The starting design is an antibody Fv for which the model finds no reliable way of sitting on its target, an HMA domain-containing protein from Clostridium. All structures and outcomes here are computed predictions, untested by experiment.

Target sequence: MKSIIKICNMESHRDSNLIQETVANNSGVIASEISLEKKEVVIIYNEAFLNIQEIIDSIEDLGYVVIESKL

Starting design: VH: EVQLVQSGAEVKKPGSSVKVSCKASGGADFSPALSWVRQAPGQGLEWMGGIYRRIGKTNYAQKFQGRVTITADESTSTAYMELSSLRSEDTAVYYCARIRGRYKDNDSWGQGTLVTVSS VL: NFMLTQPHSVSESPGKTVTISCTRSSGSIDSYKMYWYQQRPGSAPTTVIYRNDNRPSGVPDRFSGSIDSSSNSASLTISGLKTEDEADYYCQSHGRSTKYMVFGGGTKLTVL

Predicted complex (target, then binder):
Amino acid sequence: MKSIIKICNMESHRDSNLIQETVANNSGVIASEISLEKKEVVIIYNEAFLNIQEIIDSIEDLGYVVIESKL
Amino acid sequence: EVQLVQSGAEVKKPGSSVKVSCKASGGADFSPALSWVRQAPGQGLEWMGGIYRRIGKTNYAQKFQGRVTITADESTSTAYMELSSLRSEDTAVYYCARIRGRYKDNDSWGQGTLVTVSS
Amino acid sequence: NFMLTQPHSVSESPGKTVTISCTRSSGSIDSYKMYWYQQRPGSAPTTVIYRNDNRPSGVPDRFSGSIDSSSNSASLTISGLKTEDEADYYCQSHGRSTKYMVFGGGTKLTVL
């Protein structure tokens, strides 16, 4: 499964590193890639073990704001 | 459940500053963020700024940039909002709020702090 | 920047249904979550709807939220109106920058 998440307040490399680490800590994430310019995170994950809302919740728990994503 | 308790009402002269405190119950942190919102008499809610401790960010509404300072003391679970160069238009009730509800968490609002600016 | 526009007031009889609108001036309402707050006179606001259509614990199920992409608006619907529902209601959302929360101007609900 592939999802693209927009994060409004991802502004620096520090933000991208923290978000990438947080995403990777979710069991079922296969890969992720961040575009700081687009404010986007692309996530490849196993939907049998993880839904995208769990990943979104983990990002929002830090104080980041997730805008509704597209597939 | 997190309760937010604010400092008491204040009367200030124009040109002075005010610092309002907001304490979270039970040693709770302010995650994901703590916001400050004011409401002038008979008016709506106006966001002033917020502190996002876990990500090391403090953000201010453009209208208040340069006059407002938001800080937090983790050891006392207390946040502060300081507004300088007060004018009569700054007369309002000032709320702290943990606003960003999720499925499992409820928002929390402080009781409000009336700040009156009069000559 | 964007604005959230609400009617200044609405009224309806007990037991009836009322809908309070909130129109977003720019940015798609499908992309930016909508929140609704109730404020009774002399009290702090409380959240009645979060993330478009979710109720916090303790909010009656007669409160519901919805969005409409074609009008770029959100709605708070209160069915089975009670006199205790008489309050000011505010919508709130975020823009592209999370640095700003924007509130609507508020709607005074009168239950007659």

Residues are numbered sequentially along each chain, not by an antibody scheme. Each trial mutates the current lead, initially the starting design, and is judged against it.

The first trial combines heavy-chain Arg54Phe/Arg102Gly, in CDR-H2 and CDR-H3, with light-chain Arg96Lys in CDR-L3. None of these arginines has an assignable target partner. Predicted affinity is compromised, and the mutations are dropped. The variant also lacks a dependable pose, so contacts cannot explain the result.

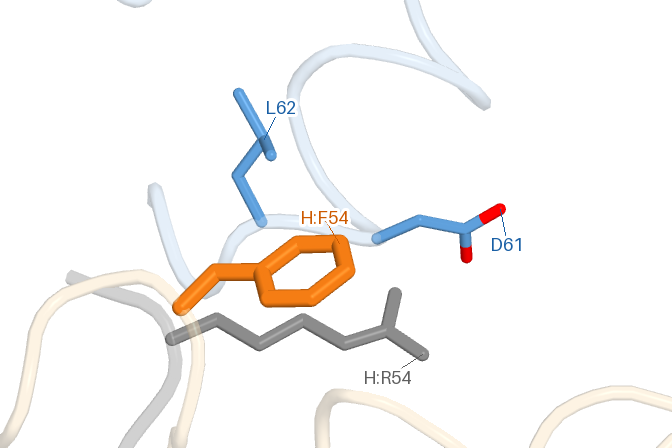
Heavy-chain Arg54Phe with target Asp61 and Leu62; close-ups show the old side chain in gray, the new in orange and target residues in blue. Here and below, any dashes link polar atoms that lie close in one sampled model; the discussion ignores those that don't recur across predictions.

The second trial pairs heavy-chain Arg102Glu with light-chain Arg51Asn in CDR-L2, again replacing arginines whose contacts are unknown. Against the target, the variant is predicted to perform worse than the current lead. Its placement stays uncertain, although making the binder more negative may suit this acidic target poorly.

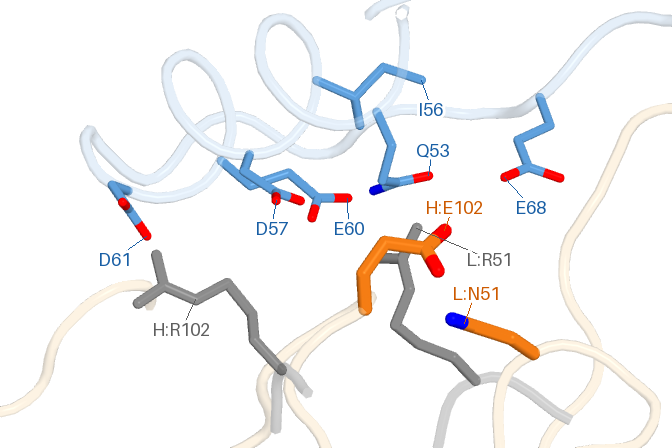
Heavy-chain Arg102Glu and light-chain Arg51Asn with target Gln53, Ile56, Asp57, Glu60, Asp61 and Glu68.

The third trial makes heavy-chain Arg54Tyr and light-chain Thr98Arg, the latter in CDR-L3. Neither original residue has defined contacts. According to the structural model, the pair decreases binding. No trustworthy pose emerges to suggest why, and the starting design is retained.

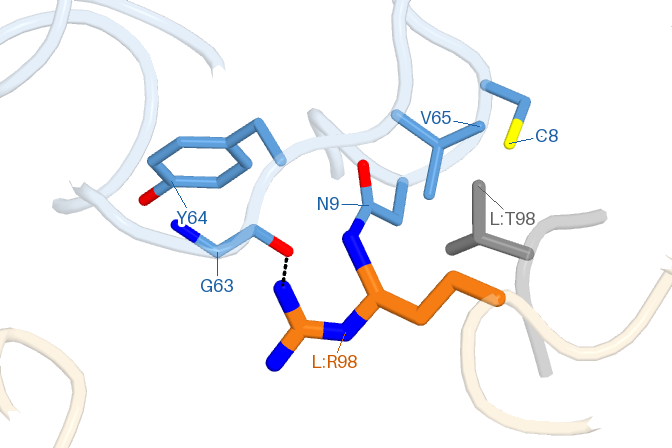
Light-chain Thr98Arg with target Cys8, Asn9, Gly63, Tyr64 and Val65.

The fourth trial, heavy-chain Pro32Gly/Arg102Ile, alters CDR-H1 and CDR-H3 at positions with no established partners. For predicted binding, the change is beneficial, and the variant becomes the current lead. A pose is now defined: heavy-chain Gly32 grazes target Asp61, and heavy-chain Ile102 makes a backbone hydrogen bond to target Asp57. Replacing rigid proline with flexible glycine may help the loops settle against the target helix, but neither mutation can be credited alone.

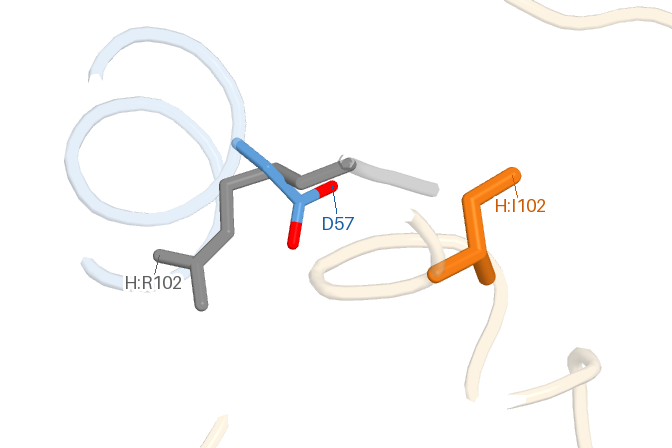
Heavy-chain Arg102Ile with target Asp57, the two designs superimposed.

The fifth trial introduces heavy-chain Asp105Gly in CDR-H3 and light-chain Ser97Gly in CDR-L3. The aspartate has no persistent target contact, and the serine only brushes target Val65. It would seem from the model that these mutations leave affinity far lower. The pose becomes uncertain. So little direct contact is at stake that the cause may be indirect, perhaps glycines loosening loops that need to hold their shape.

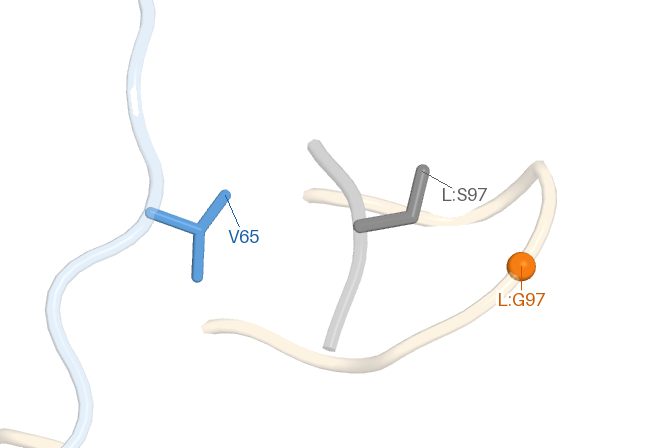
Light-chain Ser97Gly with target Val65, the two designs superimposed.

The sixth trial joins heavy-chain Arg54Ile to light-chain Thr98Ser. The arginine rests against target Leu62, while the threonine skims target Gly63 and Val65. With this pair, binding drops sharply, per the model, and the Fv can no longer be placed reliably. Isoleucine looks a natural partner for leucine, but it may lack the reach or charge that arginine supplies.

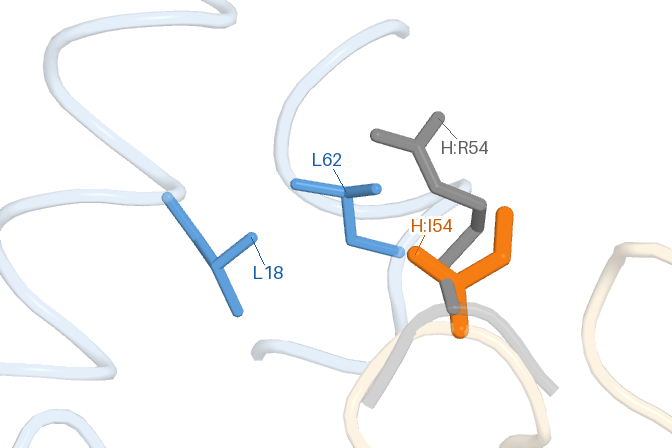
Heavy-chain Arg54Ile with target Leu18 and Leu62.

The seventh trial tests heavy-chain Tyr52Gly with light-chain Ser97Asp. The CDR-H2 tyrosine lies against target Leu62 and Gly63, and the serine lightly touches target Val65. Predicted affinity is compromised. The new glycine scarcely reaches the tyrosine's partners, and the aspartate makes no lasting contact. Heavy-chain Lys57 gains salt bridges to target Glu11 and Asp15, but heavy-chain bonds to target Asp57 and Asp61 disappear. The aromatic ring probably helps seat the heavy chain.

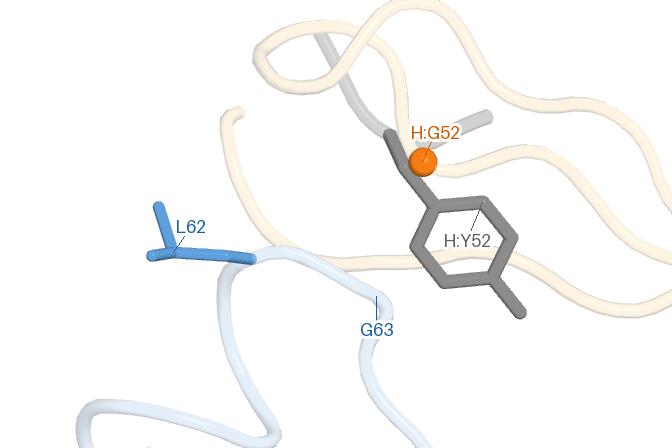
Heavy-chain Tyr52Gly with target Leu62 and Gly63.

The eighth trial is heavy-chain Ser31Lys/Gly101Arg. The CDR-H1 serine has no regular partner, whereas the CDR-H3 glycine bonds through its backbone to target Asp57. The variant is predicted to perform worse than the current lead. The lysine finds no partner either. The arginine packs against target Glu60 and Asp61, with a salt bridge to the former and a backbone hydrogen bond to the latter. The pose has changed, however, so these attractive local contacts may come at the expense of the overall fit.

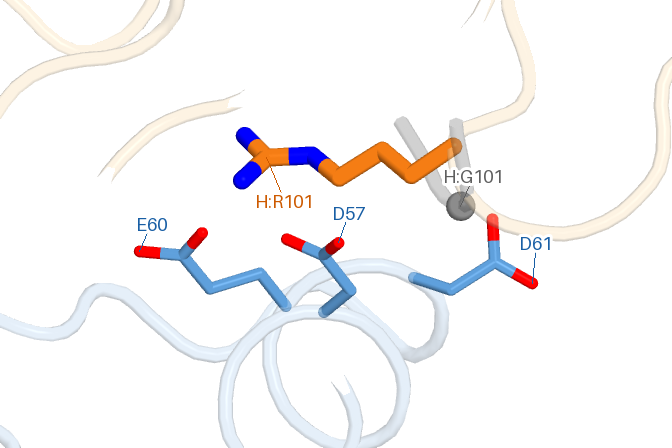
Heavy-chain Gly101Arg with target Asp57, Glu60 and Asp61.

In the ninth trial, heavy-chain Arg54Leu/Lys104Asn replaces the arginine lying on target Leu62 and a CDR-H3 lysine that packs and forms a salt bridge with target Glu54. According to the model, this greatly decreases binding. No dependable pose remains. Both mutations remove positive charge facing an acidic surface, a plausible cost that cannot be divided between them.

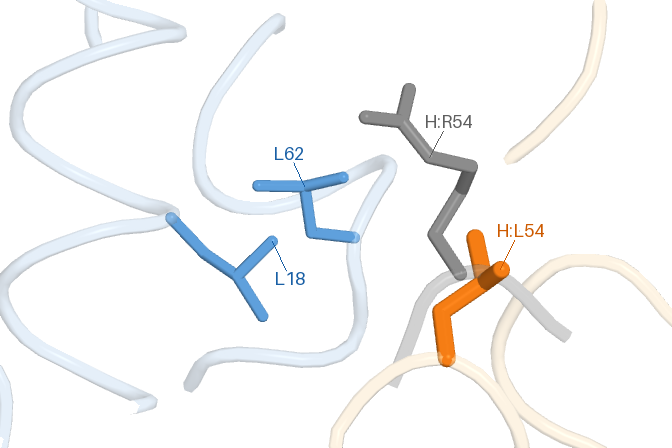
Heavy-chain Arg54Leu with target Leu18 and Leu62.

The tenth trial makes light-chain Ser31Tyr/Thr98Val. The CDR-L1 serine grazes target Ile67 and Glu68, as the threonine does target Gly63 and Val65. For predicted binding, the pair is highly detrimental. The model loses its settled pose, an effect that such faint original contacts do not explain.

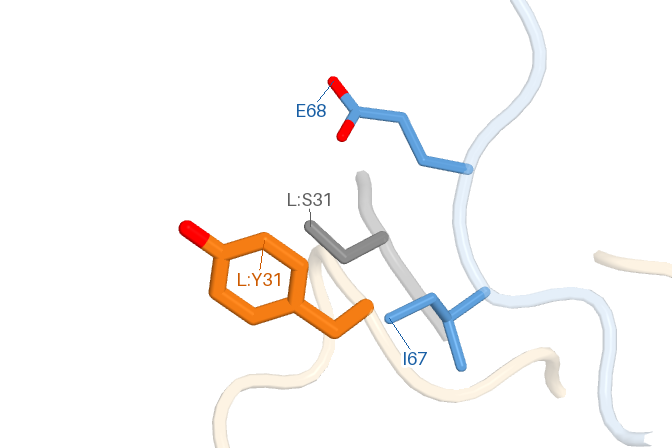
Light-chain Ser31Tyr with target Ile67 and Glu68.

The eleventh trial combines heavy-chain Gly101Ile with light-chain Ser31Arg, enlarging the glycine bonded to target Asp57 and the serine beside target Ile67 and Glu68. It would seem that this leaves computed affinity far lower. The variant has no reliable placement. As in the eighth trial, a side chain at heavy-chain position 101 may disturb a loop shape that glycine permits, though neither trial isolates it.

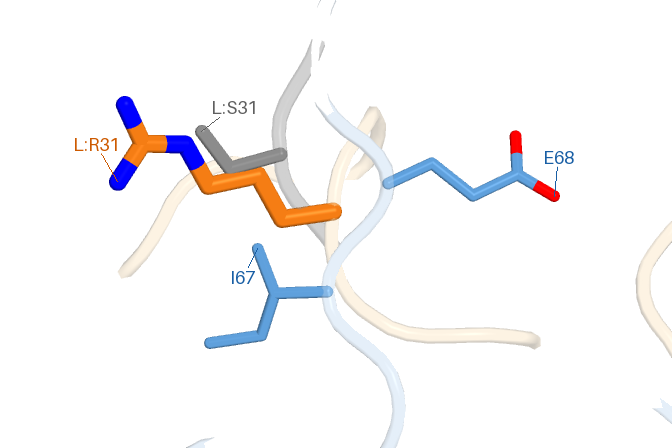
Light-chain Ser31Arg with target Ile67 and Glu68.

The twelfth trial is light-chain Lys33Phe/Lys99Pro. The first lysine, in CDR-L1, just reaches target Val66 and Glu68; the second, in CDR-L3, has no stable contact. Modelled binding rises sharply, and the variant becomes the current lead. Light-chain Phe33 nestles against target Ile56, Val66, Ile67, Glu68 and Ser69, and its backbone hydrogen-bonds to that of target Ile67. Light-chain Pro99 rests on target Cys8 and Val65. Both nonpolar rings probably suit this largely hydrophobic patch better than lysines, whose charges are costly to bury. The heavy chain adjusts too: its Lys57 gains a hydrogen bond to the target Asn9 backbone and salt bridges to target Glu11 and Asp15, while its Ala33 and Arg98 lose their bonds to target Asp61.

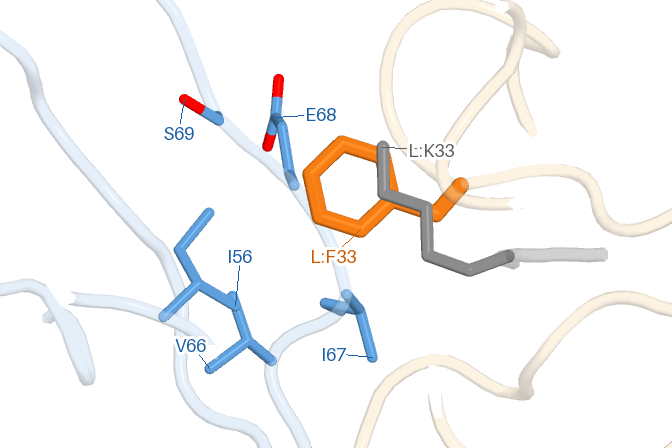
Light-chain Lys33Phe with target Ile56, Val66, Ile67, Glu68 and Ser69.

The thirteenth trial combines heavy-chain Arg54Ile/Tyr103Glu with light-chain Phe33Lys. The arginine contacts target Leu62, and the phenylalanine covers the patch around target Ile67. The CDR-H3 tyrosine lies along target Asn51, Gln53 and Glu54, with a backbone hydrogen bond to target Asp57. Predicted affinity is severely compromised, and the pose is no longer defined. Exchanging well-packed aromatic rings for charges probably contributes, consistent with the preceding trial.

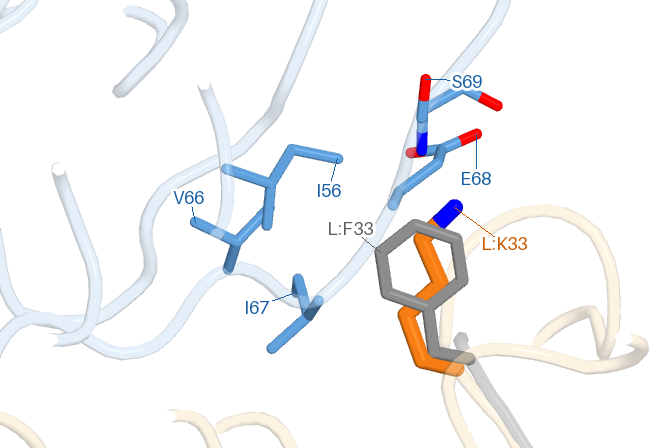
Light-chain Phe33Lys with target Ile56 and Val66 through Ser69, the two designs superimposed.

The fourteenth trial makes heavy-chain Ile102Val/Tyr103Glu and light-chain Ser31Tyr. In the current lead, the isoleucine brushes target Asp57, the tyrosine covers target Asn51, Gln53 and Glu54, and the serine skims target Ile67 and Glu68. The variant performs worse in the prediction. Heavy-chain Val102 packs against target Asp57, and light-chain Tyr31 bonds backbone to backbone with target Glu68. However, heavy-chain Glu103 holds no steady contact, and heavy-chain Lys57 loses its bond to target Asn9. Glutamate lacks the ring's broad surface and may be repelled by the acidic helix.

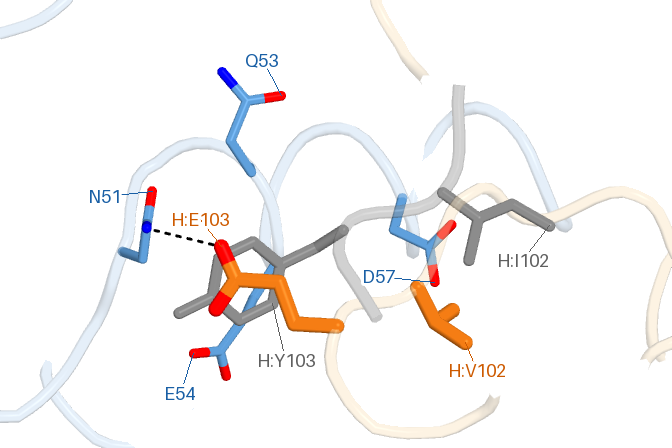
Heavy-chain Ile102Val/Tyr103Glu with target Asn51, Gln53, Glu54 and Asp57.

The fifteenth trial joins heavy-chain Gly32Met/Arg54Tyr to light-chain Ser31Met. The glycine lightly touches target Asp61 through Gly63, the arginine leans on target Leu62, and the serine grazes target Ile67 and Glu68. According to the model, binding decreases greatly. Heavy-chain Tyr54 keeps the packing and adds a backbone hydrogen bond to target Arg14, heavy-chain Met32 brushes target Asp61, and light-chain Met31 pairs backbones with target Glu68. Meanwhile, heavy-chain Lys57 loses its bonds to target Asn9 and Asp15, and light-chain Phe33 its bond to target Ile67. The added bulk may displace more valuable contacts than it creates.

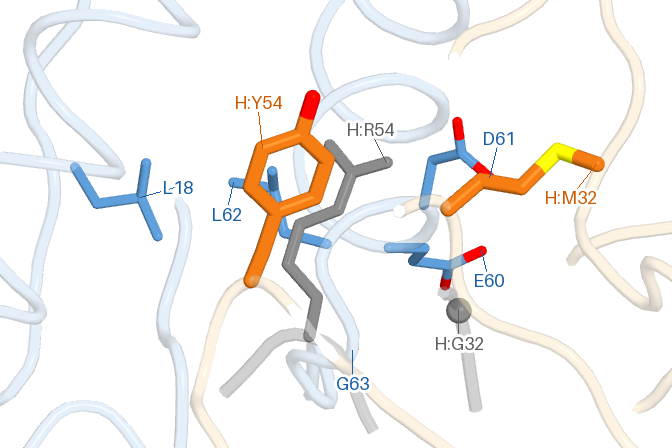
Heavy-chain Gly32Met/Arg54Tyr with target Leu18 and Glu60 through Gly63.

The sixteenth trial pairs heavy-chain Tyr103Glu with light-chain Ser97Asn. The tyrosine sits on target Asn51, Gln53 and Glu54, and the serine just meets target Cys8 and Lys39. For predicted binding, the pair is detrimental. The asparagine keeps the serine's faint contacts, but the glutamate merely grazes target Asp57, and heavy-chain Lys57 again loses its bond to target Asn9. Lost tyrosine packing is the likelier cause.

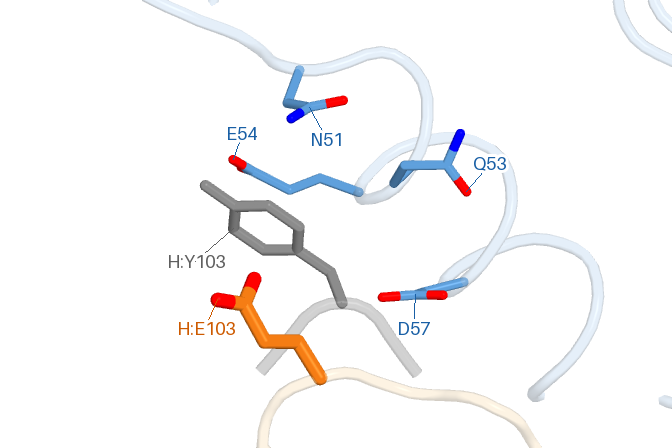
Heavy-chain Tyr103Glu with target Asn51, Gln53, Glu54 and Asp57.

The seventeenth trial is light-chain Tyr35His/Arg51Tyr/Thr98Leu. The CDR-L1 tyrosine brushes target Glu60 and Val66, and the threonine brushes target Cys8. The arginine hydrogen-bonds to target Gln53, packs against target Ile56 and forms salt bridges with target Asp57 and Glu60. It would seem that the mutations leave predicted affinity much lower. Light-chain Tyr51 offers only a hydrogen bond to target Glu60, the other new residues make no lasting contact, and light-chain Phe33 parts from target Ile56. Gains elsewhere, including a salt bridge from heavy-chain Lys104 to target Asp61, apparently cannot replace the arginine's network.

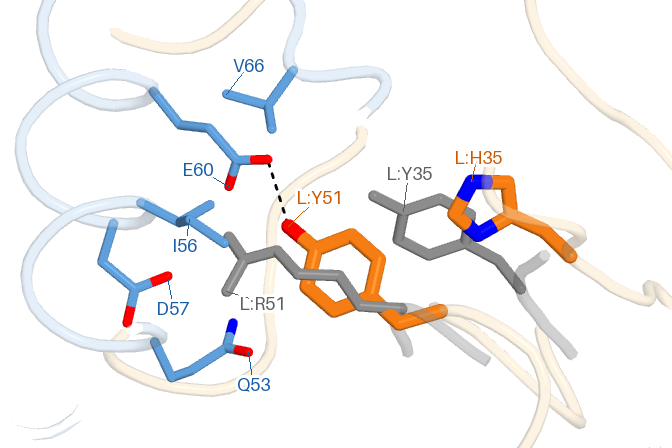
Light-chain Tyr35His/Arg51Tyr with target Gln53, Ile56, Asp57, Glu60 and Val66.

The eighteenth trial combines heavy-chain Lys57Arg/Arg100Val with light-chain Thr98Ser. The CDR-H2 lysine bonds to target Asn9, Glu11 and Asp15, the CDR-H3 arginine packs and forms a salt bridge with target Asp61, and the threonine grazes target Cys8. Binding rises, per the model, and the variant becomes the current lead. Heavy-chain Arg57 keeps the bonds to target Asn9 and Asp15 but not Glu11, and light-chain Ser98 has no steady partner. Heavy-chain Val100 rests against target Glu60, to which heavy-chain Gly101 gains a backbone hydrogen bond. The compact valine may let CDR-H3 fit the helix more closely, although its contribution is not isolated.

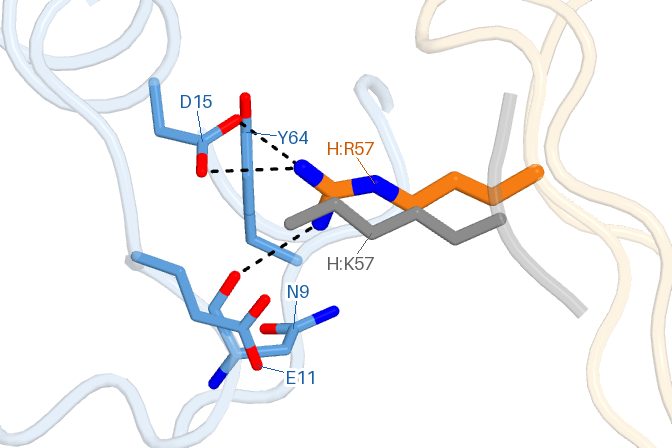
Heavy-chain Lys57Arg with target Asn9, Glu11, Asp15 and Tyr64.

This last variant is the best overall, with a confidently modelled interface and far better predicted binding than the starting design. It carries heavy-chain Pro32Gly/Lys57Arg/Arg100Val/Arg102Ile and light-chain Lys33Phe/Thr98Ser/Lys99Pro.

Final design: VH: EVQLVQSGAEVKKPGSSVKVSCKASGGADFSGALSWVRQAPGQGLEWMGGIYRRIGRTNYAQKFQGRVTITADESTSTAYMELSSLRSEDTAVYYCARIVGIYKDNDSWGQGTLVTVSS VL: NFMLTQPHSVSESPGKTVTISCTRSSGSIDSYFMYWYQQRPGSAPTTVIYRNDNRPSGVPDRFSGSIDSSSNSASLTISGLKTEDEADYYCQSHGRSSPYMVFGGGTKLTVL

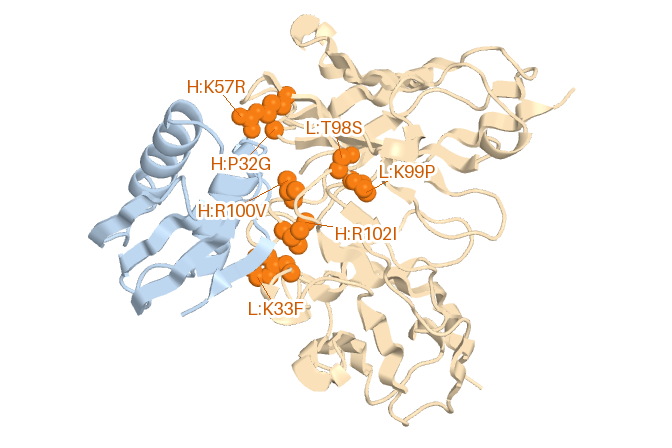
The final complex, with the target in pale blue, the binder in pale orange and side chains that differ from the start as orange spheres.

The predictions favor a binder that matches each part of this site's chemistry, though mutations were always made in groups and individual roles remain inferences. The patch around target Ile56, Val65, Val66 and Ile67 suits ring-shaped side chains: light-chain Phe33 and Pro99, supported by light-chain Tyr32 and His94. The acidic helix bearing target Asp57 and Glu60 suits a positive light-chain Arg51, together with backbone hydrogen bonds from heavy-chain Gly101 through Lys104. That loop is favored with compact Val100, flexible Gly101, nonpolar Ile102 and aromatic Tyr103. Heavy-chain Tyr52, Arg54 and Ile55 supply packing over target Leu62 through Tyr64, while a long basic residue at heavy-chain position 57 reaches target Asn9 and Asp15.

The predictions disfavor variants that replace heavy-chain Arg54 or light-chain Arg51, remove the interface's aromatic rings, put glutamate at heavy-chain position 103, or enlarge heavy-chain Gly101 or light-chain Ser31. Despite the target's acidity, they favor positive charge at specific positions, with close packing and backbone hydrogen bonds elsewhere.